The target is an ANR family transcriptional regulator: MFRDLTMSKAQRSSQALHTAARLAEHRKKWYSAAELYEAAASLWPGKGISLMRRAEQCRSLVVDACDEMDFED

The starting antibody Fv, numbered sequentially along each chain, is: VH: QVQLVQSGAEVKKPGSSVKVSCKASGYTFTSHNIHWVRQAPGQGLEWMGIIDPKDGATYYNQRFKGRVTITADESTSTAYMELSSLRSEDTAVYYCARIPYEDIYEDYWGQGTLVTVSS VL: DIVMTQTPLSLSVTPGQPASISCRSSQSLLIGGVPTFFHWYLQKPGQSPQLLIYKVSNRASGVPDRFSGSGSGTDFTLKISRVEAEDVGVYYCMQLLHVKATFGQGTKLEIK

Structure prediction before any mutation:
């Protein structure tokens, strides 16, 4: 594994969360993937737009046997 | 010296679209994100979305359900917000802004653009 | 979405008296090792919003020291030690944990 020495601790943690998010997404664990993408975005705001778009895509694929959640106000 | 100067007031009919411009000066346009925020008369601030002018990446408030499109033109240092399928409740003042994030602590707001939607 | 709830929604204050505005987020804004991106704005009548306090407790340039911000996690407070006539307007809290910003409902401050 290759480490970028110019990255902050928070940015390295964000990269790890991003990797975990991609794994969860590959496994179709949409809720977990969305949560992990959001956490990654919080730790690295400069990459936040793309990470949040990915989280949103994952949340759109969440299927709940009871209902579909709607967060619009 | 940083300025965000917006296009002028518009009057629109329901069902049409509006495109508001935000011309940036006094800094490197691609170095900061641009937010769009609106305010209906007598109401609070409502965030609409954000663009990174460096690569054109956008993220939108889901409340607008795909009616908003934000773009940036590096050659003119101008961001745009287009709102389609206008309704009377879209009557508002629309602002562009640079808002503090990460190690950025400066904020700058455009002067606002009144968009009135009436039949 | 992170909902920001302000209380009170309006204040009527005698000049020289203190004022306090609370803002509560629906989820924690605290991230270890990262500044909390929580800001206070003042919108004076007829003007664009202007930054008052950034990152919880830092006064923006030109903001008098009678304004102070505090809080952590989910609970944040703006205090004005002595309200003056120029403080009239609507105060908004705002979170920007990352790109997805949300504002509180606003607190209208009036002079009694």
């Amino acid at each position: 594994m290759f480490r970028d020495l110019t990255m902050s601790k928070a940015q390295r943690s964000s990269q790890a969360l991003h990797t975990a998010a991609r794994l969860a997404e590959h496994r179709k664990k949409w809720y977990s993937a969305a949560e992990l993408y959001e956490a990654a975005a919080s730790l690295w705001p400069g990459k936040g737009i793309s990470l949040m778009r990915r989280a949103e895509q994952c949340r759109s694929l969440v299927v709940d046997a009871c209902d579909e959640m709607d967060f619009e106000d | 010296q940083v300025q965000l100067v917006q296009s002028g007031a518009e009057v629109k009919k329901p069902g049409s679209s509006v495109k508001v411009s935000c011309k940036a000066s006094g800094y490197t346009f691609t170095s900061h994100n641009i937010h769009w925020v609106r305010q209906a008369p007598g109401q609070g601030l409502e965030w609409m979305g954000i663009i990174d002018p460096k690569d054109g990446a956008t993220y939108y408030n889901q409340r607008f359900k795909g009616r908003v499109t934000i773009t940036a033109d590096e050659s003119t240092s101008t961001a745009y917000m287009e709102l389609s399928s206008l309704r009377s409740e879209d009557t508002a003042v629309y602002y562009c802004a640079r808002i503090p994030y990460e190690d950025i602590y400066e904020d700058y707001w455009g002067q606002g653009t009144l968009v009135t939607v009436s039949s | 979405d992170i909902v920001m709830t302000q209380t009170p929604l309006s204040l009527s204050v005698t000049p020289g008296q203190p004022a306090s505005i609370s803002c509560r987020s629906s989820q924690s804004l605290l991230i270890g090792g990262v500044p909390t991106f929580f800001h206070w704005y003042l919108q004076k009548p007829g003007q664009s919003p202007q930054l008052l306090i950034y990152k919880v407790s830092n006064r923006a340039s030109g903001v008098p020291d009678r304004f102070s911000g505090s809080g952590s996690g989910t609970d944040f407070t703006l205090k004005i030690s002595r309200v003056e006539a120029e403080d009239v307007g609507v105060y908004y809290c705002m979170q920007l944990l990352h790109v997805k910003a949300t504002f509180g409902q606003g607190t209208k401050l009036e002079i009694k």

All structures and binding effects here are computed, not measured.

## VH position 57

Would the VH p.Ala57Tyr mutant bind less well than the starting design? Yes, far less well, by prediction. In CDR-H2, VH Ala57 only grazes target Ile49, and with tyrosine there the complex cannot be modelled reliably. Perhaps the ring needs more room than this spot offers. The start remains the working design.

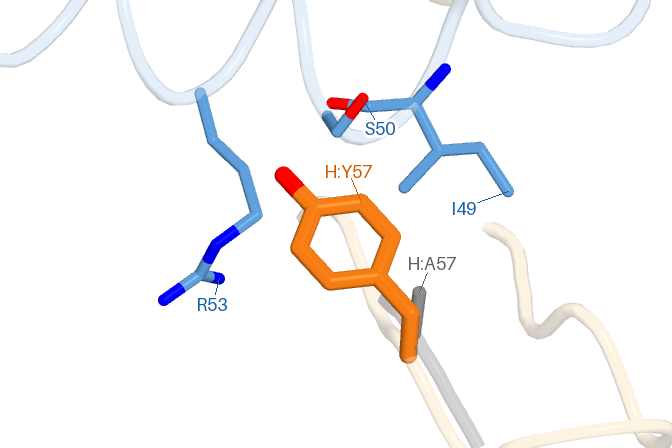
VH p.Ala57Tyr near target Ile49, Ser50 and Arg53, with the old side chain gray, the new one orange and target residues blue. These views use one predicted model apiece and draw its polar contacts as dashes; the text counts only contacts that most of the models share.

## VL position 31

Can you tell me whether VL p.Ile31Asn loses or gains affinity? Neither: predicted affinity is about the same. VL Ile31 in CDR-L1 rests against target Ser42 and Leu43, whereas asparagine hydrogen-bonds to Ser42. Meanwhile VL His98 gives up its own bond to that serine, and instead touches target Glu38 and bonds to its backbone. These exchanges seem to cancel, and the swap is not kept.

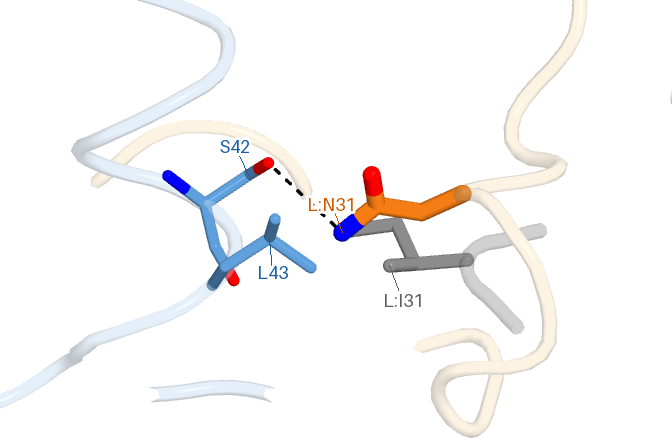
VL p.Ile31Asn beside target Ser42 and Leu43.

## VH position 33

If the binder carried VH p.Asn33Ile, would binding get stronger? No, it is predicted to weaken. VH Asn33 in CDR-H1 brushes target Ile49, and the isoleucine mutant finds no dependable placement. Despite that hydrophobic neighbour, the position may prefer a polar amide to a branched hydrocarbon.

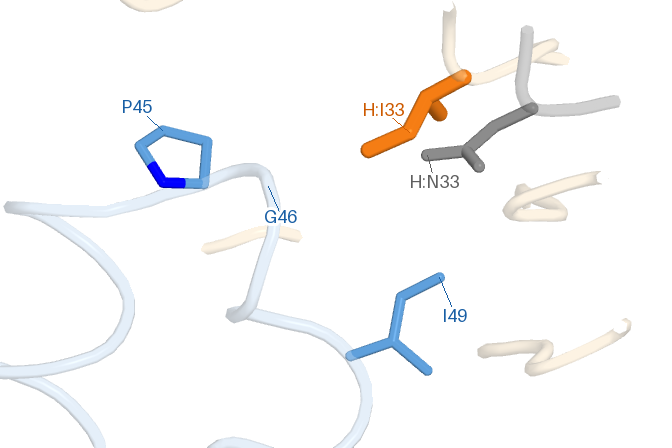
VH p.Asn33Ile with target Pro45, Gly46 and Ile49.

## VH position 52

Is binding gained or reduced with VH p.Asp52Trp? Reduced, the prediction says. VH Asp52 in CDR-H2 hardly reaches target Ile49, and where tryptophan would sit is uncertain. The contacts offer little explanation, though a short acidic side chain may help shape this loop.

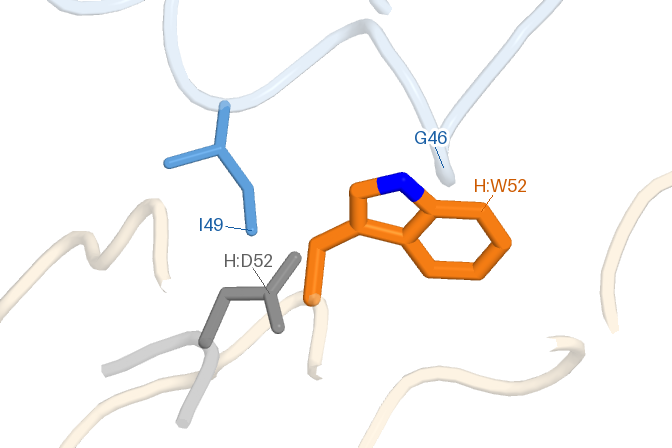
VH p.Asp52Trp near target Gly46 and Ile49.

## VH position 50

Does the VH p.Ile50Tyr mutant retain less affinity than the working design? Yes, its predicted affinity is far lower. VH Ile50 in CDR-H2 lies against target Ile49, pairing two aliphatic side chains. Tyrosine yields no trustworthy complex, plausibly because its longer, hydroxyl-tipped ring cannot reproduce that fit.

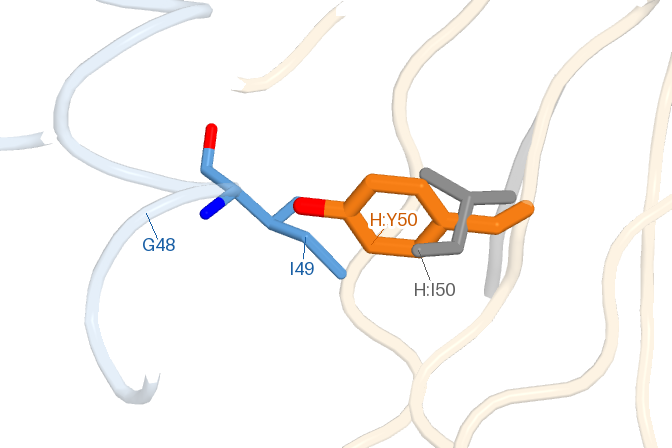
VH p.Ile50Tyr beside target Gly48 and Ile49.

## VH 101 with VL 98

Would a mutant with VH p.Tyr101Asp and VL p.His98Gly bind less well? No, it is predicted to bind better, and it becomes the working design. In CDR-H3, VH Asp101 settles against target Pro45, which tyrosine only skims. In CDR-L3, VL Gly98 gives up histidine's packing against target Ser42 and Met52, but hydrogen-bonds to Ser42 through its backbone.

The binder also shifts. VH Asn33 bonds to the backbone of target Pro45, VH Ala57 meets target Ile49, and VH Glu102 reaches target Ala10 while losing its bond to the backbone of target Gly46. Smaller side chains may allow a closer approach, but neither swap can be credited alone.

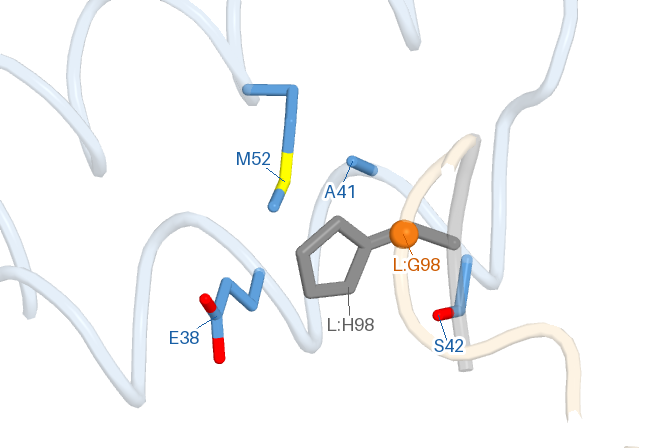
VL p.His98Gly with target Glu38, Ala41, Ser42 and Met52.

## VH 52 with VL 98

Who can say whether VH p.Asp52Asn together with VL p.Gly98Ser loses or gains affinity? The pair loses a great deal of predicted affinity. In the working design, VH Asp52 lightly touches target Gly46 and Ile49, and the VL Gly98 backbone bonds to target Ser42. The mutant has no reliable arrangement to inspect, so the lost charge, the added side chain or both could be responsible.

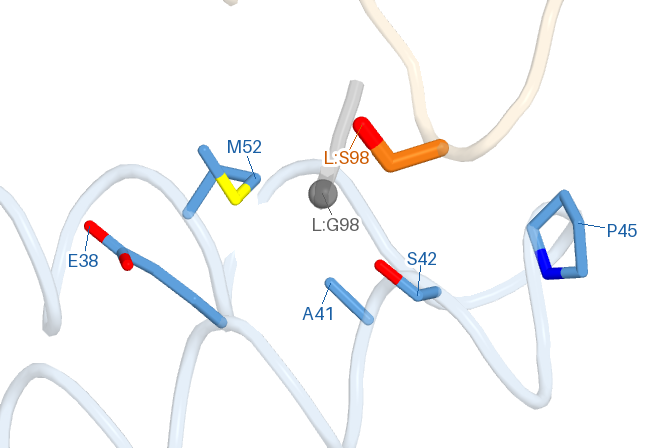
VL p.Gly98Ser near target Ser42, Pro45 and Met52.

## VH position 59

If the binder carried VH p.Tyr59Trp, would it hold on more tightly? No, modelled binding weakens sharply. VH Tyr59 in CDR-H2 leans on target Met52 and Glu56, a helical turn apart. With tryptophan, no convincing complex emerges, suggesting that a fused double ring is too broad for this surface.

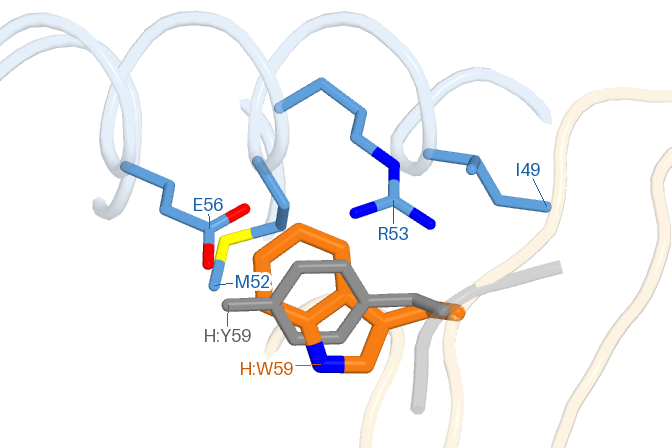
VH p.Tyr59Trp with target Ile49, Met52, Arg53 and Glu56.

## VH positions 101 and 105

Is binding gained or reduced with VH p.Asp101Trp plus VH p.Tyr105Leu? Predicted binding is reduced. VH Trp101 contacts target Gly46 where aspartate contacts Pro45, while VH position 105, also in CDR-H3, makes no lasting contact either way. The binder moves, and VL Ile31 picks up target Ser42. However, VH Asn33 loses its backbone partner at target Pro45, VH Ala57 leaves target Ile49, and VH Glu102 leaves target Ala10. Renewed bulk at VH 101 may undo the close approach, although leucine could act indirectly.

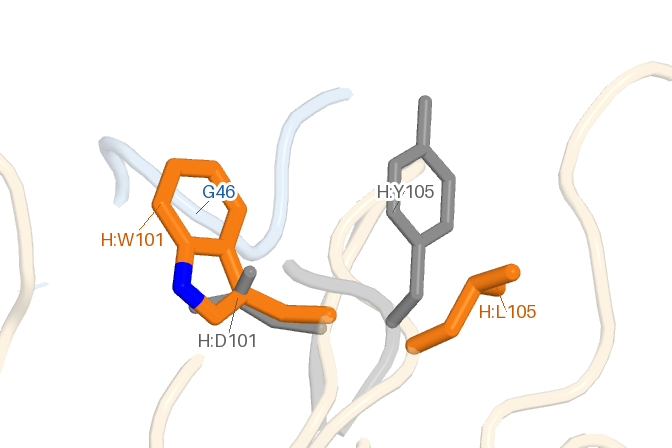
VH p.Asp101Trp and VH p.Tyr105Leu with target Gly46.

## VL position 98

Does VL p.Gly98Ser alone leave less affinity than the working design has? Yes, less is predicted. VL Gly98 bonds to target Ser42 through its backbone, and the serine mutant cannot be placed with confidence. Even a small side chain may crowd that approach, or the loop may need glycine's flexibility. The earlier double mutant fares worse still, hinting that VH p.Asp52Asn carries its own cost.

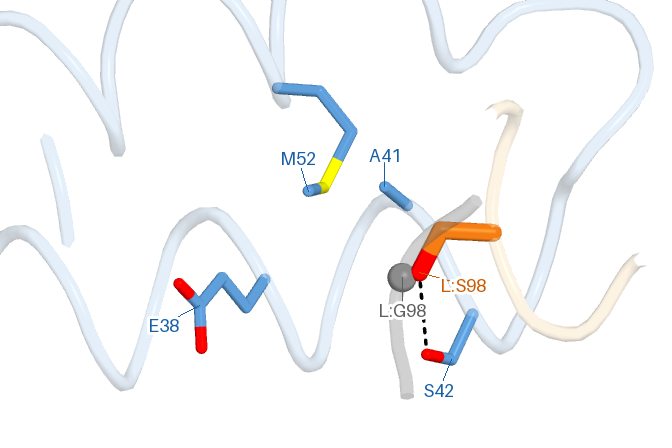
VL p.Gly98Ser with target Glu38, Ala41, Ser42 and Met52.

## Proline at VH 52

Would the VH p.Asp52Pro mutant bind less well? Yes, it is expected to bind much less well. Aspartate makes only glancing contact with target Gly46 and Ile49, yet proline leaves the binding geometry unresolved. Proline restricts the backbone and lacks an amide hydrogen, so it may distort CDR-H2.

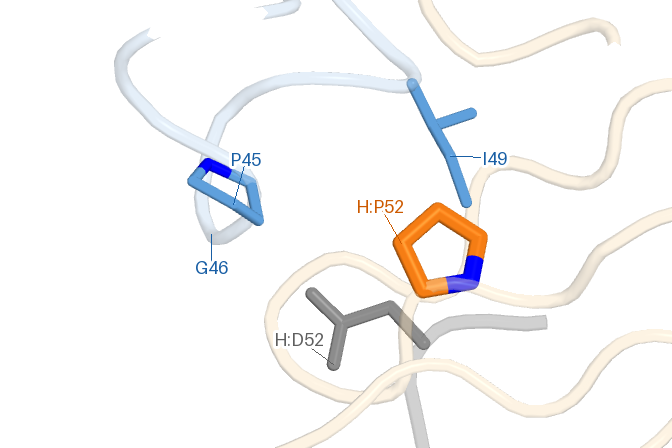
VH p.Asp52Pro near target Pro45, Gly46 and Ile49.

## Phenylalanine at VH 59

Could you tell me whether VH p.Tyr59Phe loses or gains affinity? It gains greatly in predicted affinity and joins the working design. Phenylalanine keeps tyrosine's contacts with target Met52 and Glu56 and adds target Ile49 and Arg53. Only the hydroxyl is removed. Burying a hydroxyl without a partner is costly, so the plain ring probably lies more comfortably along the helix.

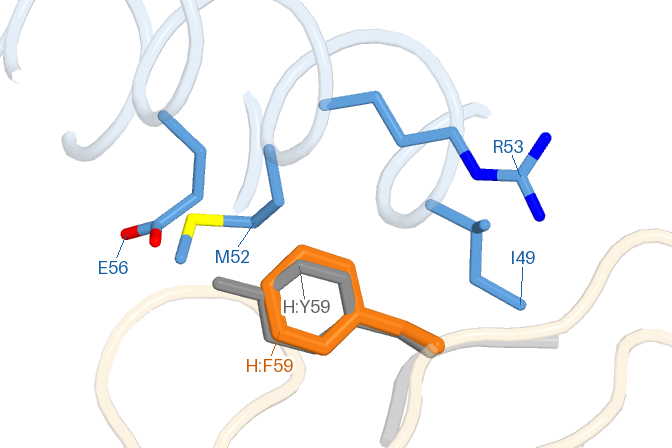
VH p.Tyr59Phe with target Ile49, Met52, Arg53 and Glu56.

## VH position 101

If the binder carried VH p.Asp101Glu, would binding strengthen? No, computed binding weakens instead. Both acids lie against target Pro45, but in the mutant nearby VH Asp103 loses contact with that proline. Since the charge is unchanged, the extra methylene likely disturbs how CDR-H3 fits.

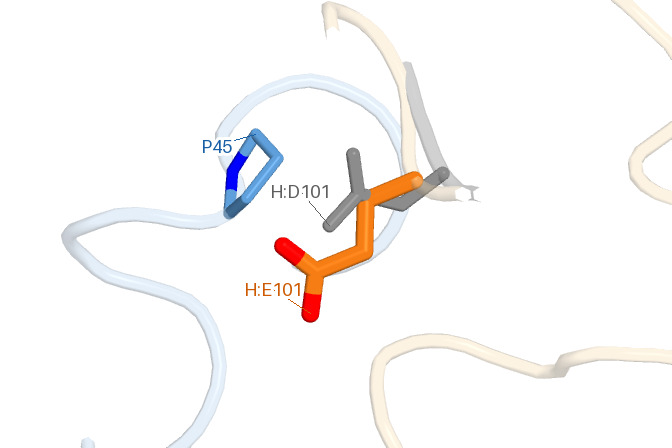
VH p.Asp101Glu beside target Pro45.

## Glutamate at VH 52

Is binding gained or reduced with VH p.Asp52Glu? Greatly reduced, by prediction. Aspartate's faint contacts with target Gly46 and Ile49 give way to an uncertain complex. Keeping the charge is evidently not enough. Taken together, the swaps here suggest that both aspartate's length and its chemistry matter, for reasons the contacts do not reveal.

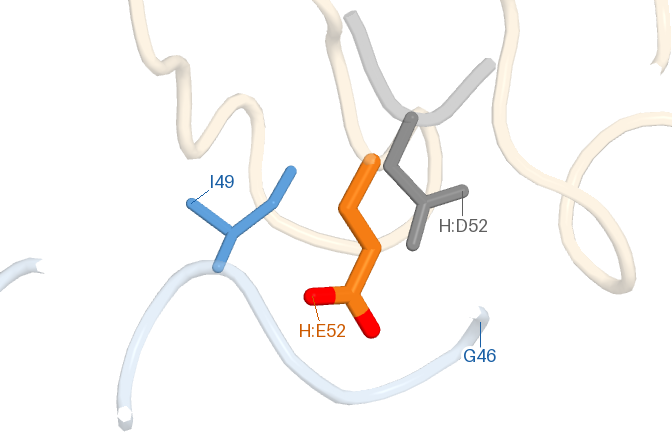
VH p.Asp52Glu near target Gly46 and Ile49.

## VL position 34

Does the VL p.Val34Ile mutant retain less affinity? No, it is predicted to hold more, and the swap is carried forward. In CDR-L1, valine touches target Ala39 and Leu43. Isoleucine keeps Leu43 and trades Ala39 for target Lys9 and Ala10, so its extra carbon may help it span two helical segments.

As the binder repositions, VH Asp101 meets target Gly46 and forms a backbone-to-backbone hydrogen bond with it. VH Asn33 moves its bond from the backbone of target Pro45 to that of Gly46. In exchange, VH Ala57 parts from target Ile49, and VH Phe59 from target Arg53.

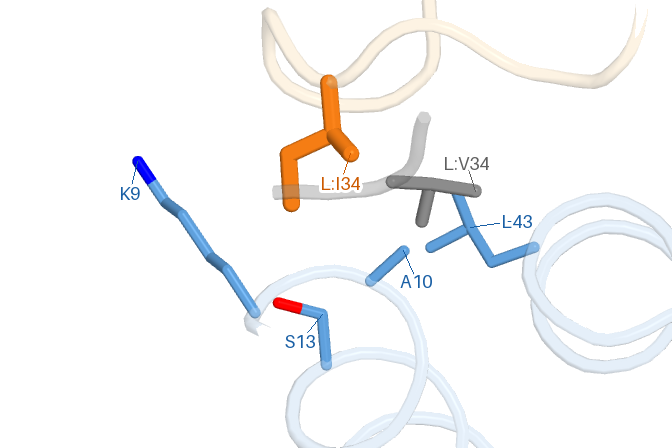
VL p.Val34Ile with target Lys9, Ala10, Ser13 and Leu43.

## VH 58 with VL 31

Would a mutant with VH p.Thr58Asp and VL p.Ile31Gln bind less well? Yes, the predicted loss is large. The backbone of VH Thr58 in CDR-H2 bonds to target Arg53, while VL Ile31 covers target Ala39 and Leu43. An acid near arginine sounds attractive, but a backbone bond does not call for a charged side chain. The mutant gives no credible structure, and the two effects cannot be separated.

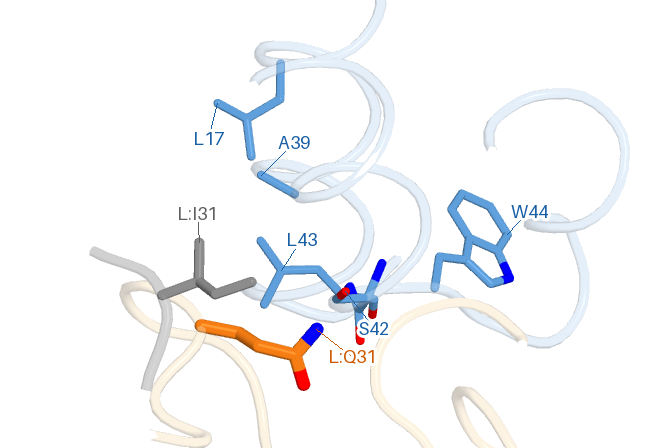
VL p.Ile31Gln near target Ala39, Ser42 and Leu43.

## VH positions 33 and 51

If the binder carried VH p.Asn33Ser and VH p.Ile51Val, would binding get stronger? No, it is expected to weaken. VH Asn33 bonds to the backbone of target Gly46, whereas serine merely brushes target Ile49. VH position 51 in CDR-H2 grazes that same isoleucine before and after. Target Gly46 also loses its backbone bond with VH Asp101 and its contact with VH Glu102. Serine may be too short to support this network, though valine could contribute to the loss.

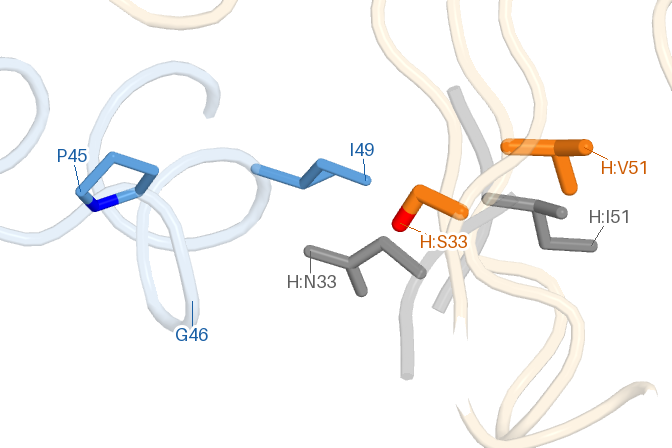
VH p.Asn33Ser and VH p.Ile51Val with target Pro45, Gly46 and Ile49.

## VL position 99

Is binding gained or reduced with VL p.Val99Trp? Modelled binding is heavily reduced. VL Val99 in CDR-L3 nestles among target Pro45, Gly48 and Met52, and tryptophan leaves no well-defined complex. A space that suits valine probably cannot take an indole ring.

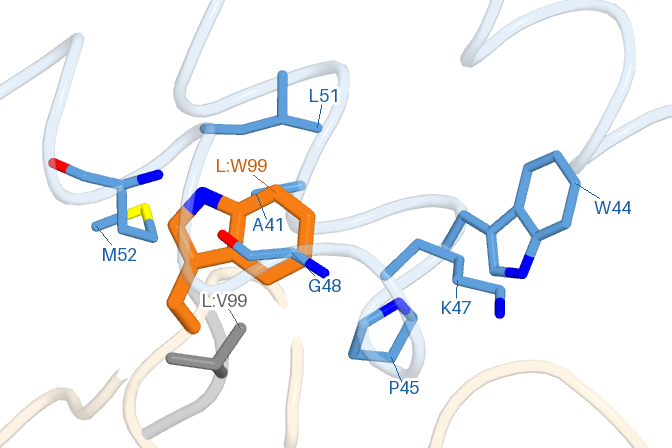
VL p.Val99Trp among target Trp44, Pro45, Gly48 and Met52.

## What the predictions favor

The best design in the series carries VH p.Tyr59Phe, VH p.Tyr101Asp, VL p.Val34Ile and VL p.His98Gly. It is predicted to bind far better than the start, with a confidently modelled interface.

Its sequence is: VH: QVQLVQSGAEVKKPGSSVKVSCKASGYTFTSHNIHWVRQAPGQGLEWMGIIDPKDGATFYNQRFKGRVTITADESTSTAYMELSSLRSEDTAVYYCARIPDEDIYEDYWGQGTLVTVSS VL: DIVMTQTPLSLSVTPGQPASISCRSSQSLLIGGIPTFFHWYLQKPGQSPQLLIYKVSNRASGVPDRFSGSGSGTDFTLKISRVEAEDVGVYYCMQLLGVKATFGQGTKLEIK

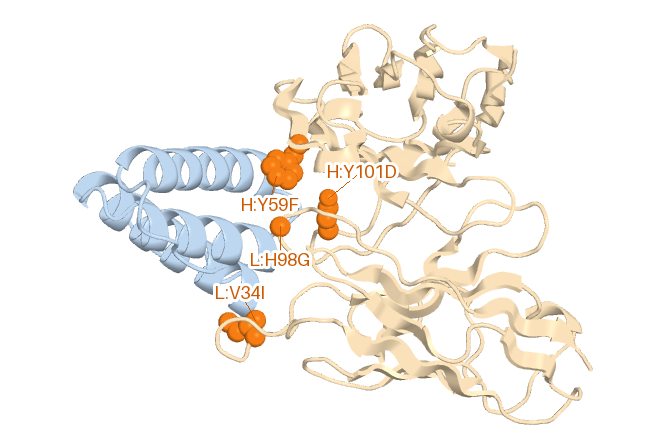
The whole final complex, with the target pale blue, the binder pale orange and side chains that differ from the start as orange spheres.

At the target's Trp44 to Gly46 loop, the predictions favor polar residues of the appropriate length. VH Asn33 and the backbone of VH Asp101 bond to the target's Gly46 backbone, and VH Glu102 bonds to target Trp44. Hydrophobic VL Phe37, Leu96 and Val99 gather around target Pro45.

Along the helices, they favor closely fitted nonpolar side chains: VH Ile50 on target Ile49, VH Phe59 on target Met52 and Glu56, and VL Ile31 and Ile34 around target Leu43, although the starting design tolerates asparagine at VL 31. Backbone bonds from VH Thr58 to target Arg53 and from VL Gly98 to target Ser42 add to this hold.

They disfavor large aromatics at VH 50, VH 57 and VL 99, tryptophan at VH 59, and even modest growth at VH 101 or VL 98. They also favor keeping VH Asp52, however little of the target it touches.